# Mutating a minibinder against demethylmenaquinone methyltransferase

A methionine on one of the target's helices stood out in this site, surrounded by side chains from all three helices of a 66-residue minibinder. The target was demethylmenaquinone methyltransferase from Actinomycetota, and the sequence used may represent just one domain. All structures and binding effects described here were computed, not measured.

Target sequence: MASLVTKVLGTVAGQLGNPHGVLGKGVALMLNRTNRAMIAAAVDAAEVGPGDIAADVGFGGGVGLSMLLDRVGPDGSVVGVELSPDMLSRARSGYAREIAADRLTLREGSLTELPQPDRSLDALITVNTLYFVPELDRACPELARVLRPGGRAVVAVGDPTDMAKLPFTEHGFRLRPVAELRAALTAAGLTVEHIGRPRKPVGLHLLVGRRP

Starting binder: FEFFIDLLLHLREADTREEARRALRERFDEAAEEFGFDDREAFIIAGLERSLARVIDEHYDELDAQ

Predicted starting complex, target first:
Amino acid sequence: MASLVTKVLGTVAGQLGNPHGVLGKGVALMLNRTNRAMIAAAVDAAEVGPGDIAADVGFGGGVGLSMLLDRVGPDGSVVGVELSPDMLSRARSGYAREIAADRLTLREGSLTELPQPDRSLDALITVNTLYFVPELDRACPELARVLRPGGRAVVAVGDPTDMAKLPFTEHGFRLRPVAELRAALTAAGLTVEHIGRPRKPVGLHLLVGRRP
Amino acid sequence: FEFFIDLLLHLREADTREEARRALRERFDEAAEEFGFDDREAFIIAGLERSLARVIDEHYDELDAQ
Repeated sequence: MASLVTKVLGTVAGQLGNPHGVLGKGVALMLNRTNRAMIAAAVDAAEVGPGDIAADVGFGGGVGLSMLLDRVGPDGSVVGVELSPDMLSRARSGYAREIAADRLTLREGSLTELPQPDRSLDALITVNTLYFVPELDRACPELARVLRPGGRAVVAVGDPTDMAKLPFTEHGFRLRPVAELRAALTAAGLTVEHIGRPRKPVGLHLLVGRRP
Repeated sequence: FEFFIDLLLHLREADTREEARRALRERFDEAAEEFGFDDREAFIIAGLERSLARVIDEHYDELDAQ
């Protein structure tokens, strides 16, 4: 007999990689609201400024889209990439004004095949997304491909040792050593800076990849 | 993640359906107070709570059937 904790965990974890329906929308919204500080740290590390074209890949509940829109200002623009049709639908409703003004573009896509031209972005963030991507050697070249020279991709993840202690990460999470993520970004041609920050209950890692 | 970790820890300590349902309600009330959801968001969050409440009820229904 599975415990109550195991059943709830399975229900939530099934939605973390590809949120769908009312349950998935709720999980994504709650995660984005409770991960606000991590998202802010990624946006800061991306060095997004006025006039930039920036992306949030795997934007979930949209907190990162809002922050990027503020940072790029009226002369910049934001691209949101999300795999979940339900999250795209929510964001289209919530950001209708920004979309009509061509300040925000939303596209369905995956980290292994980004719906973005070569050298089209000044910066991108992707927060808590790479756990759900089995093909790191396909995803990292895509992150590099879409950046302009001098552009930055920020990968933000929880500390893999801390994450491994959490019961819900048994369901669909690929918890990689930070060195493996760094190596994959480097192999894709990015110059990588690693910023580690202790915090409870899960330490934060930012991998800032710059395209030369 | 912090919300779900906190929820799971409280559910682990619940011994009855009523305790589990209370833990669920209280965690969602605290989240609503902390983050402030607009009407659309509140509707979505209520759906999440109902889905998890169903998991709790199904769990205890299974135990009653044994």

Each step made one mutation in the working design, meaning the best design up to that point.

## Step 1: E58D

The E58D variant was predicted to keep the binding strength of the starting design. Binder Glu58, on helix 3, had no persistent contact with the target, and neither did the shorter aspartate. Contacts appeared elsewhere, with target Met1 and Phe168, but brought no evident benefit, and the mutation was not kept.

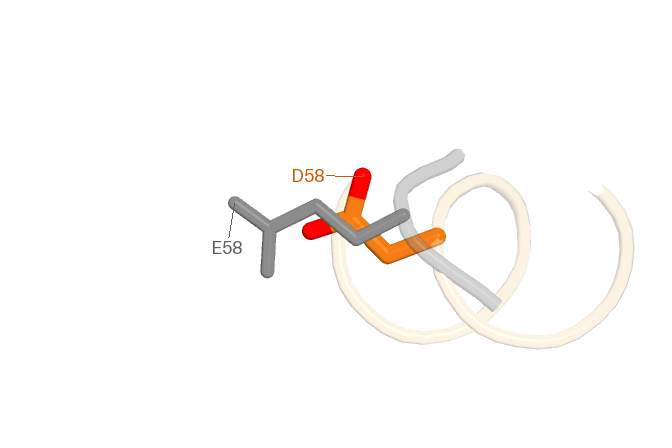
E58D, with the old side chain in gray and the new in orange; target residues, blue in the close-ups, were too distant to be drawn here. These views use one predicted model apiece and draw its polar contacts as dashes; the text counts only contacts that most of the models share.

## Step 2: R12Q

The predicted effect of R12Q was neither stronger nor weaker binding. Binder Arg12, on helix 1, lay against target Val5, as did glutamine. That contact probably relied on the aliphatic stem the two side chains share, more than on charge. Arg12 stayed.

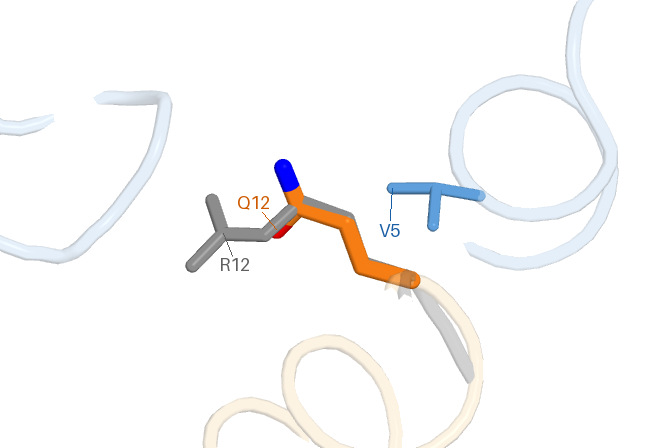
R12Q beside target Val5, with the old binder superimposed on the new pose.

## Step 3: L8K

Modelled binding by the L8K variant trailed that of the working design. Binder Leu8, on helix 1, nestled against target Val5, Val8 and Leu9. Lysine reached target Pro167 but lost Val8, and several other hydrophobic contacts were rearranged. The likely cost was placing a charge in a nonpolar patch, and leucine was retained.

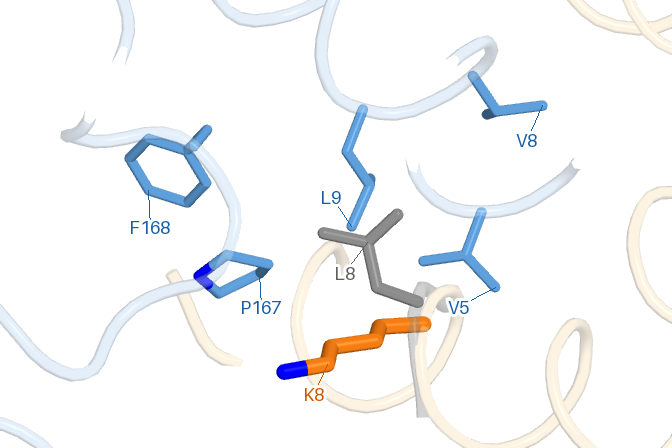
L8K among target Val5, Val8, Leu9, Pro167 and Phe168.

## Step 4: I44W

For the I44W variant, computed binding was on par with that of the working design. Binder Ile44, on helix 3, touched target Lys25 and Leu29, while tryptophan touched Lys25 and Val22. There seemed to be room for the ring, which simply traded one partner for another. It was not adopted.

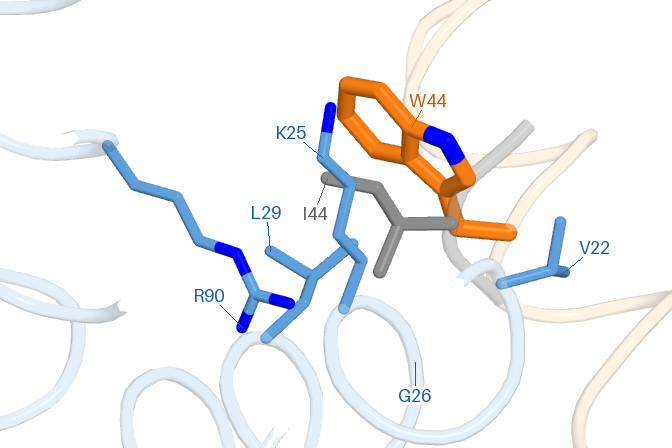
I44W with target Val22, Lys25, Gly26, Leu29 and Arg90.

## Step 5: F1L

The predicted interaction of the F1L variant gained a great deal of strength over the working design. At the binder's N-terminus, Phe1 had rested on target Leu31, Met163 and Phe173, with a backbone hydrogen bond to Thr34. Leucine kept Met163, exchanged the other packing partners for Asn128, Tyr131 and Phe168, and made its backbone bond to Asn35 instead.

Binder Phe4 also gained target Leu16, and binder Leu8 gained target Leu166. My reading is that the smaller, branched side chain fitted this largely hydrophobic pocket better and let helix 1 settle against the target. F1L entered the working design.

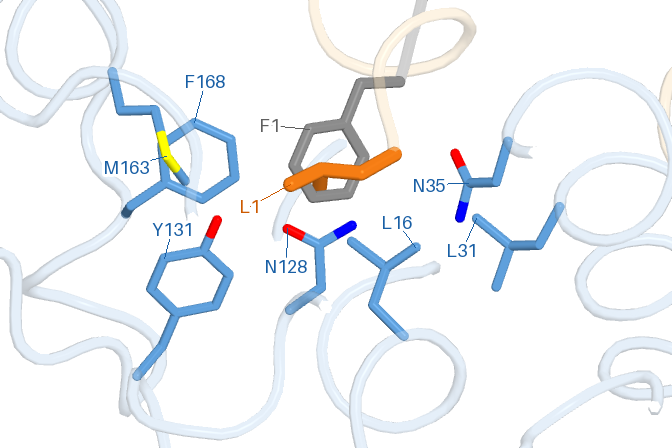
F1L among target Leu16, Leu31, Asn35, Asn128, Tyr131, Met163 and Phe168.

## Step 6: F37W

F37W was expected to leave binding about where it was. Binder Phe37, in the loop before helix 3, covered target Met30 and Arg33, and tryptophan added Leu29. Other contacts came and went, including the loss of the backbone hydrogen bond from binder Gly36 to target Arg33. The larger ring offered no net advantage, so Phe37 remained.

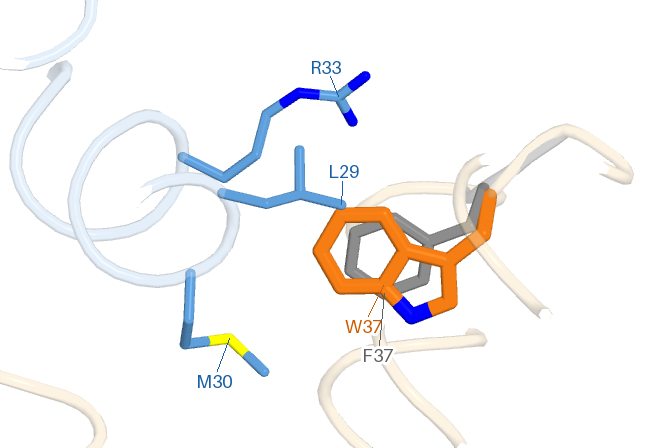
F37W against target Leu29, Met30 and Arg33.

## Step 7: E34R

Predicted binding by the E34R variant surpassed that of the working design. Neither residue at this position on binder helix 2 made a lasting contact with the target. Elsewhere, binder Leu1 lost target Asn128, and binder Gly36 lost its bond to target Arg33, so the contacts did not explain the gain. A longer-range effect of the charge reversal is possible, but only a guess. E34R was carried forward alongside F1L.

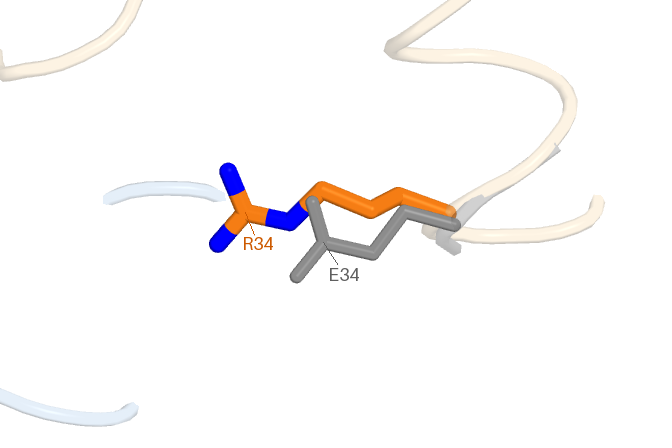
E34R, with no target residue near enough to be drawn.

## Step 8: H59S

With H59S, computed binding was weaker than that of the working design. Binder His59, on helix 3, sat against target Ser3, Leu4 and Lys7 and formed a hydrogen bond to Lys7. Serine only grazed these residues and lacked the bond, presumably because it was too short. Histidine was kept.

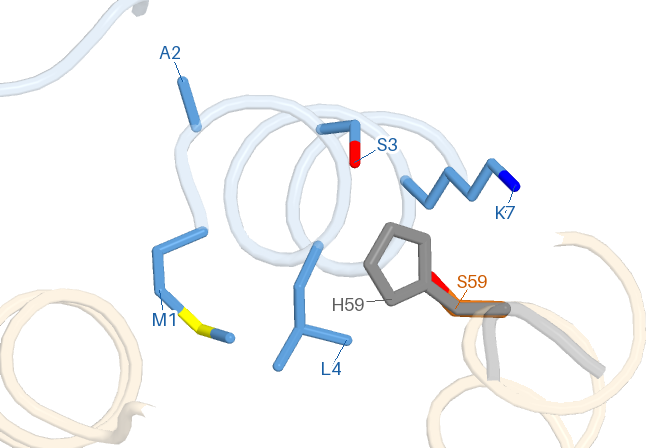
H59S near target Met1, Ala2, Ser3, Leu4 and Lys7.

## Step 9: I5V

The modelled interaction of the I5V variant held the strength of the working design. Binder Ile5, on helix 1, contacted target Leu166, Phe168, Pro201 and Val202, and valine reached them all. The extra carbon seemed dispensable against these loops, but with nothing gained, Ile5 stayed.

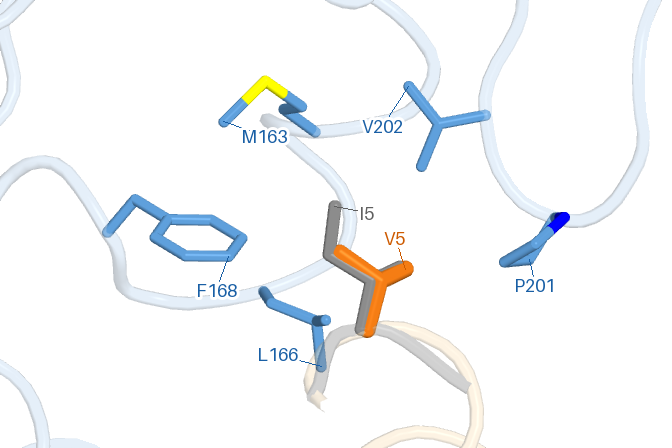
I5V with target Met163, Leu166, Phe168, Pro201 and Val202.

## Step 10: H59L

The expected effect of H59L was weaker binding. Unlike serine, leucine preserved the packing against target Ser3, Leu4 and Lys7, yet it too lost the hydrogen bond to Lys7. The backbone bond from binder Phe35 to target Arg33 also disappeared. Together, the two variants suggested that histidine's polar ring supplied something bulk alone could not, and His59 remained.

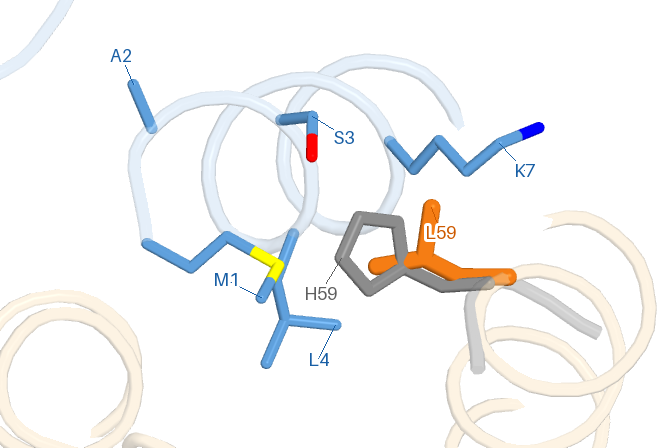
H59L near target Met1, Ala2, Ser3, Leu4 and Lys7.

## Step 11: A20F

Predicted binding by the A20F variant fell far behind that of the working design. Binder Ala20, on helix 2, only brushed target Leu4. Phenylalanine made a fuller contact, but binder Leu11 lost its own hold on that leucine, and binder His59 lost target Ser3. The ring probably crowded a corner that was already well filled, and it was dropped.

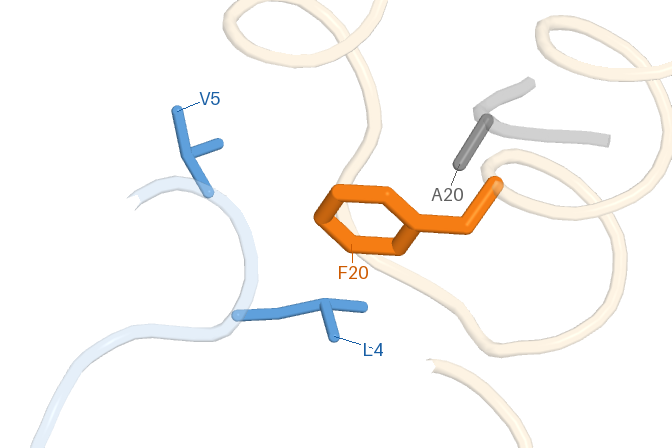
A20F beside target Leu4 and Val5.

## Step 12: L48N

For the L48N variant, modelled binding was far weaker than that of the working design. Binder Leu48, on helix 3, lay over target Gly26 and Val27, where glycine's lack of a side chain allows close approach. The variant could not be placed reliably on the target, so its contacts were unknown. Polar asparagine may have spoiled a snug hydrophobic fit. Leu48 was retained.

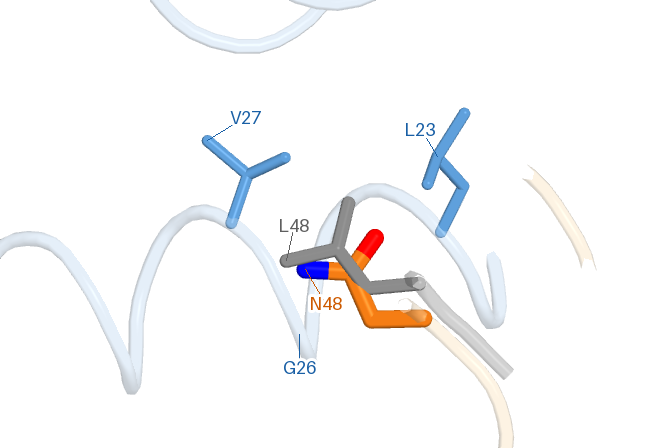
L48N with target Leu23, Gly26 and Val27.

## Step 13: F3I

The computed interaction of the F3I variant lost much strength against the working design. Binder Phe3, on helix 1, touched target Met30 and Thr34, but so did isoleucine, leaving no explanation in the partners alone. Perhaps the flat ring covered the methionine better than a β-branched side chain could. Phe3 stayed.

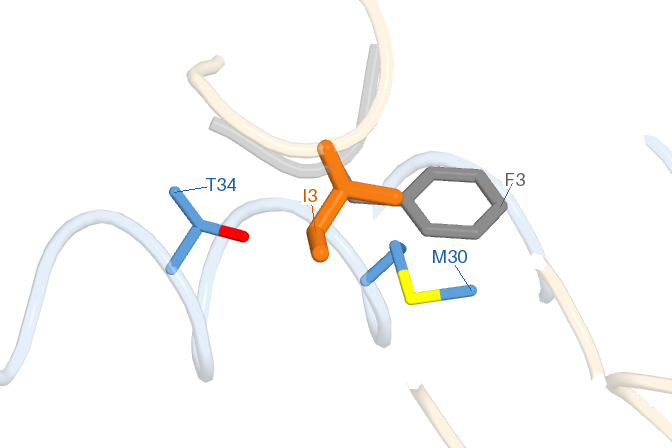
F3I against target Met30 and Thr34.

## Step 14: E62D

E62D was predicted to make binding neither stronger nor weaker. Binder Glu62, on helix 3, formed a salt bridge with target Lys7 and leaned on Met1. Aspartate kept the bridge and gave up Met1, while binder Gly36 regained its bond to target Arg33. Either acid appeared to serve, and the working design was unchanged.

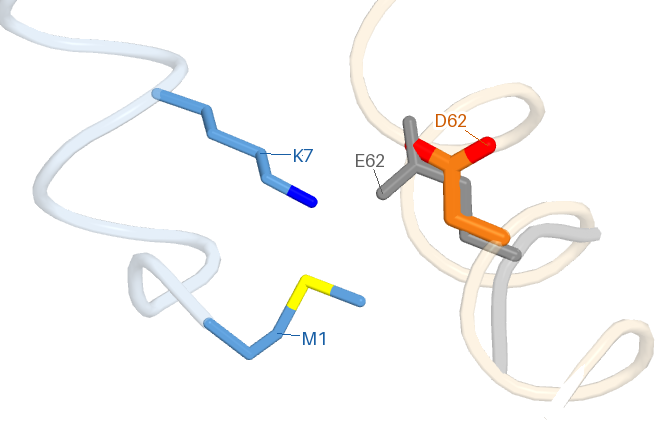
E62D with target Met1 and Lys7.

## Step 15: E2F

Modelled binding by the E2F variant fell short of the working design's. Binder Glu2, at the start of helix 1, formed a salt bridge with target Arg199 and touched Pro201. Phenylalanine instead contacted target Met38, Gly158, Arg199 and Val202, with a backbone hydrogen bond to Asn35. The broader packing apparently did not repay the lost charge pair, and Glu2 was kept.

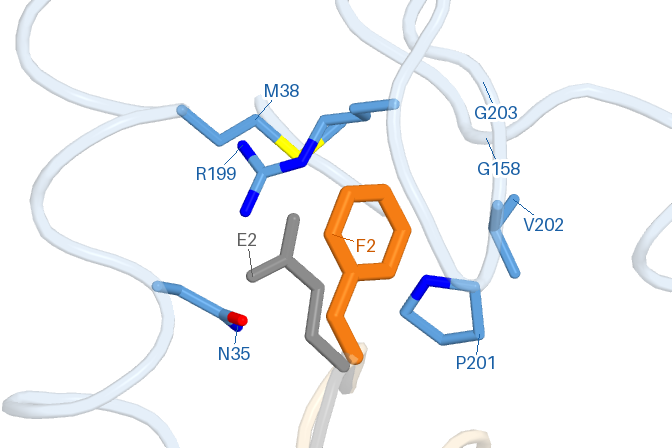
E2F among target Asn35, Met38, Gly158, Arg199, Pro201 and Val202.

## Step 16: I56S

With I56S, predicted binding was far weaker than that of the working design. Binder Ile56, on helix 3, rested on target Leu4. Serine still touched it, but a small polar side chain probably shielded it poorly. Contacts also shifted at a distance: binder Leu1, Phe4 and Ile5 lost target Phe168, Leu16 and Pro201, respectively, and gains elsewhere did not compensate. The mutation was discarded.

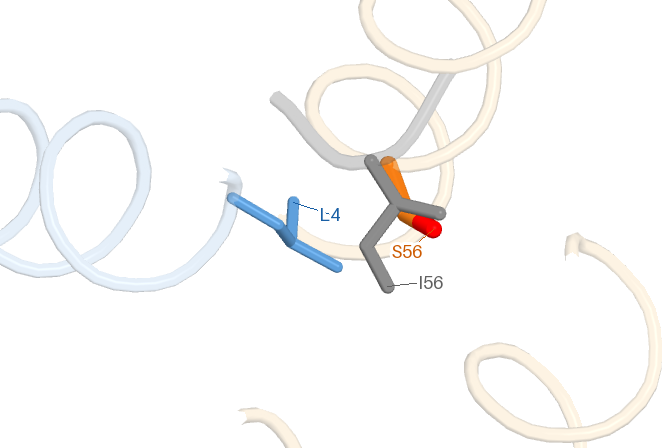
I56S beside target Leu4.

## Step 17: L48W

The L48W variant's interaction was predicted to lose a great deal of strength against the working design. As with asparagine, no trustworthy placement emerged. Tryptophan is hydrophobic but was plausibly too large for the space over target Gly26 and Val27, suggesting that both size and polarity mattered here. Binder Leu48 remained.

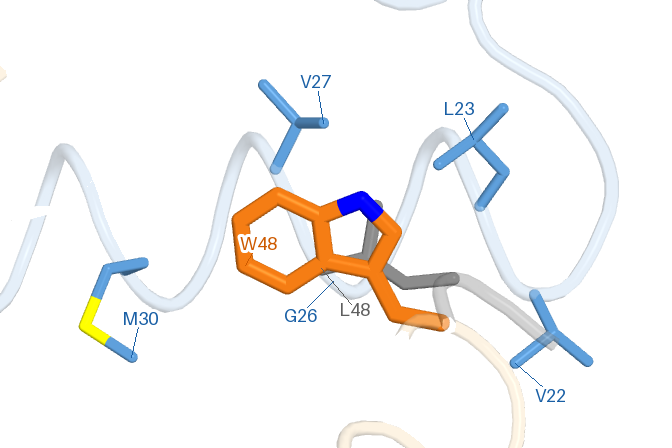
L48W with target Val22, Leu23, Gly26, Val27 and Met30.

## The final design and what the target wants

The best design carried F1L and E34R. Its interface was modelled with confidence, and it was predicted to bind far better than the starting binder.

Final binder: LEFFIDLLLHLREADTREEARRALRERFDEAAERFGFDDREAFIIAGLERSLARVIDEHYDELDAQ

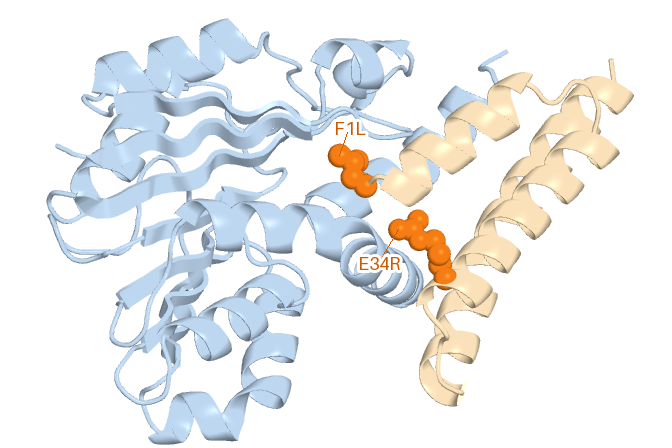
The final complex, with the target in pale blue, the binder in pale orange and the mutated binder side chains, Leu1 and Arg34, as orange spheres.

The predictions favored a closely fitted hydrophobic face. On the binder, that meant leucine over phenylalanine at position 1, facing target Tyr131, Met163 and Phe168. It also meant Phe3 against target Met30, Leu8 against target Val5, Val8 and Leu9, Leu48 over target Gly26 and Val27, and Ile56 on target Leu4. Binder Phe4 was broadly engaged too, though never mutated.

Around that face, the predictions favored binder Glu2 paired with target Arg199, and binder His59 hydrogen-bonded to target Lys7. Arginine was preferred to glutamate at binder position 34, for reasons that stayed unclear. Binder positions 5, 12, 37, 44, 58 and 62 each tolerated the one substitution tried.

The changes to avoid, on these predictions, were charged or polar side chains in the hydrophobic face, large rings at binder positions 20 and 48, isoleucine in place of the ring at 3, and loss of the polar interactions at 2 and 59.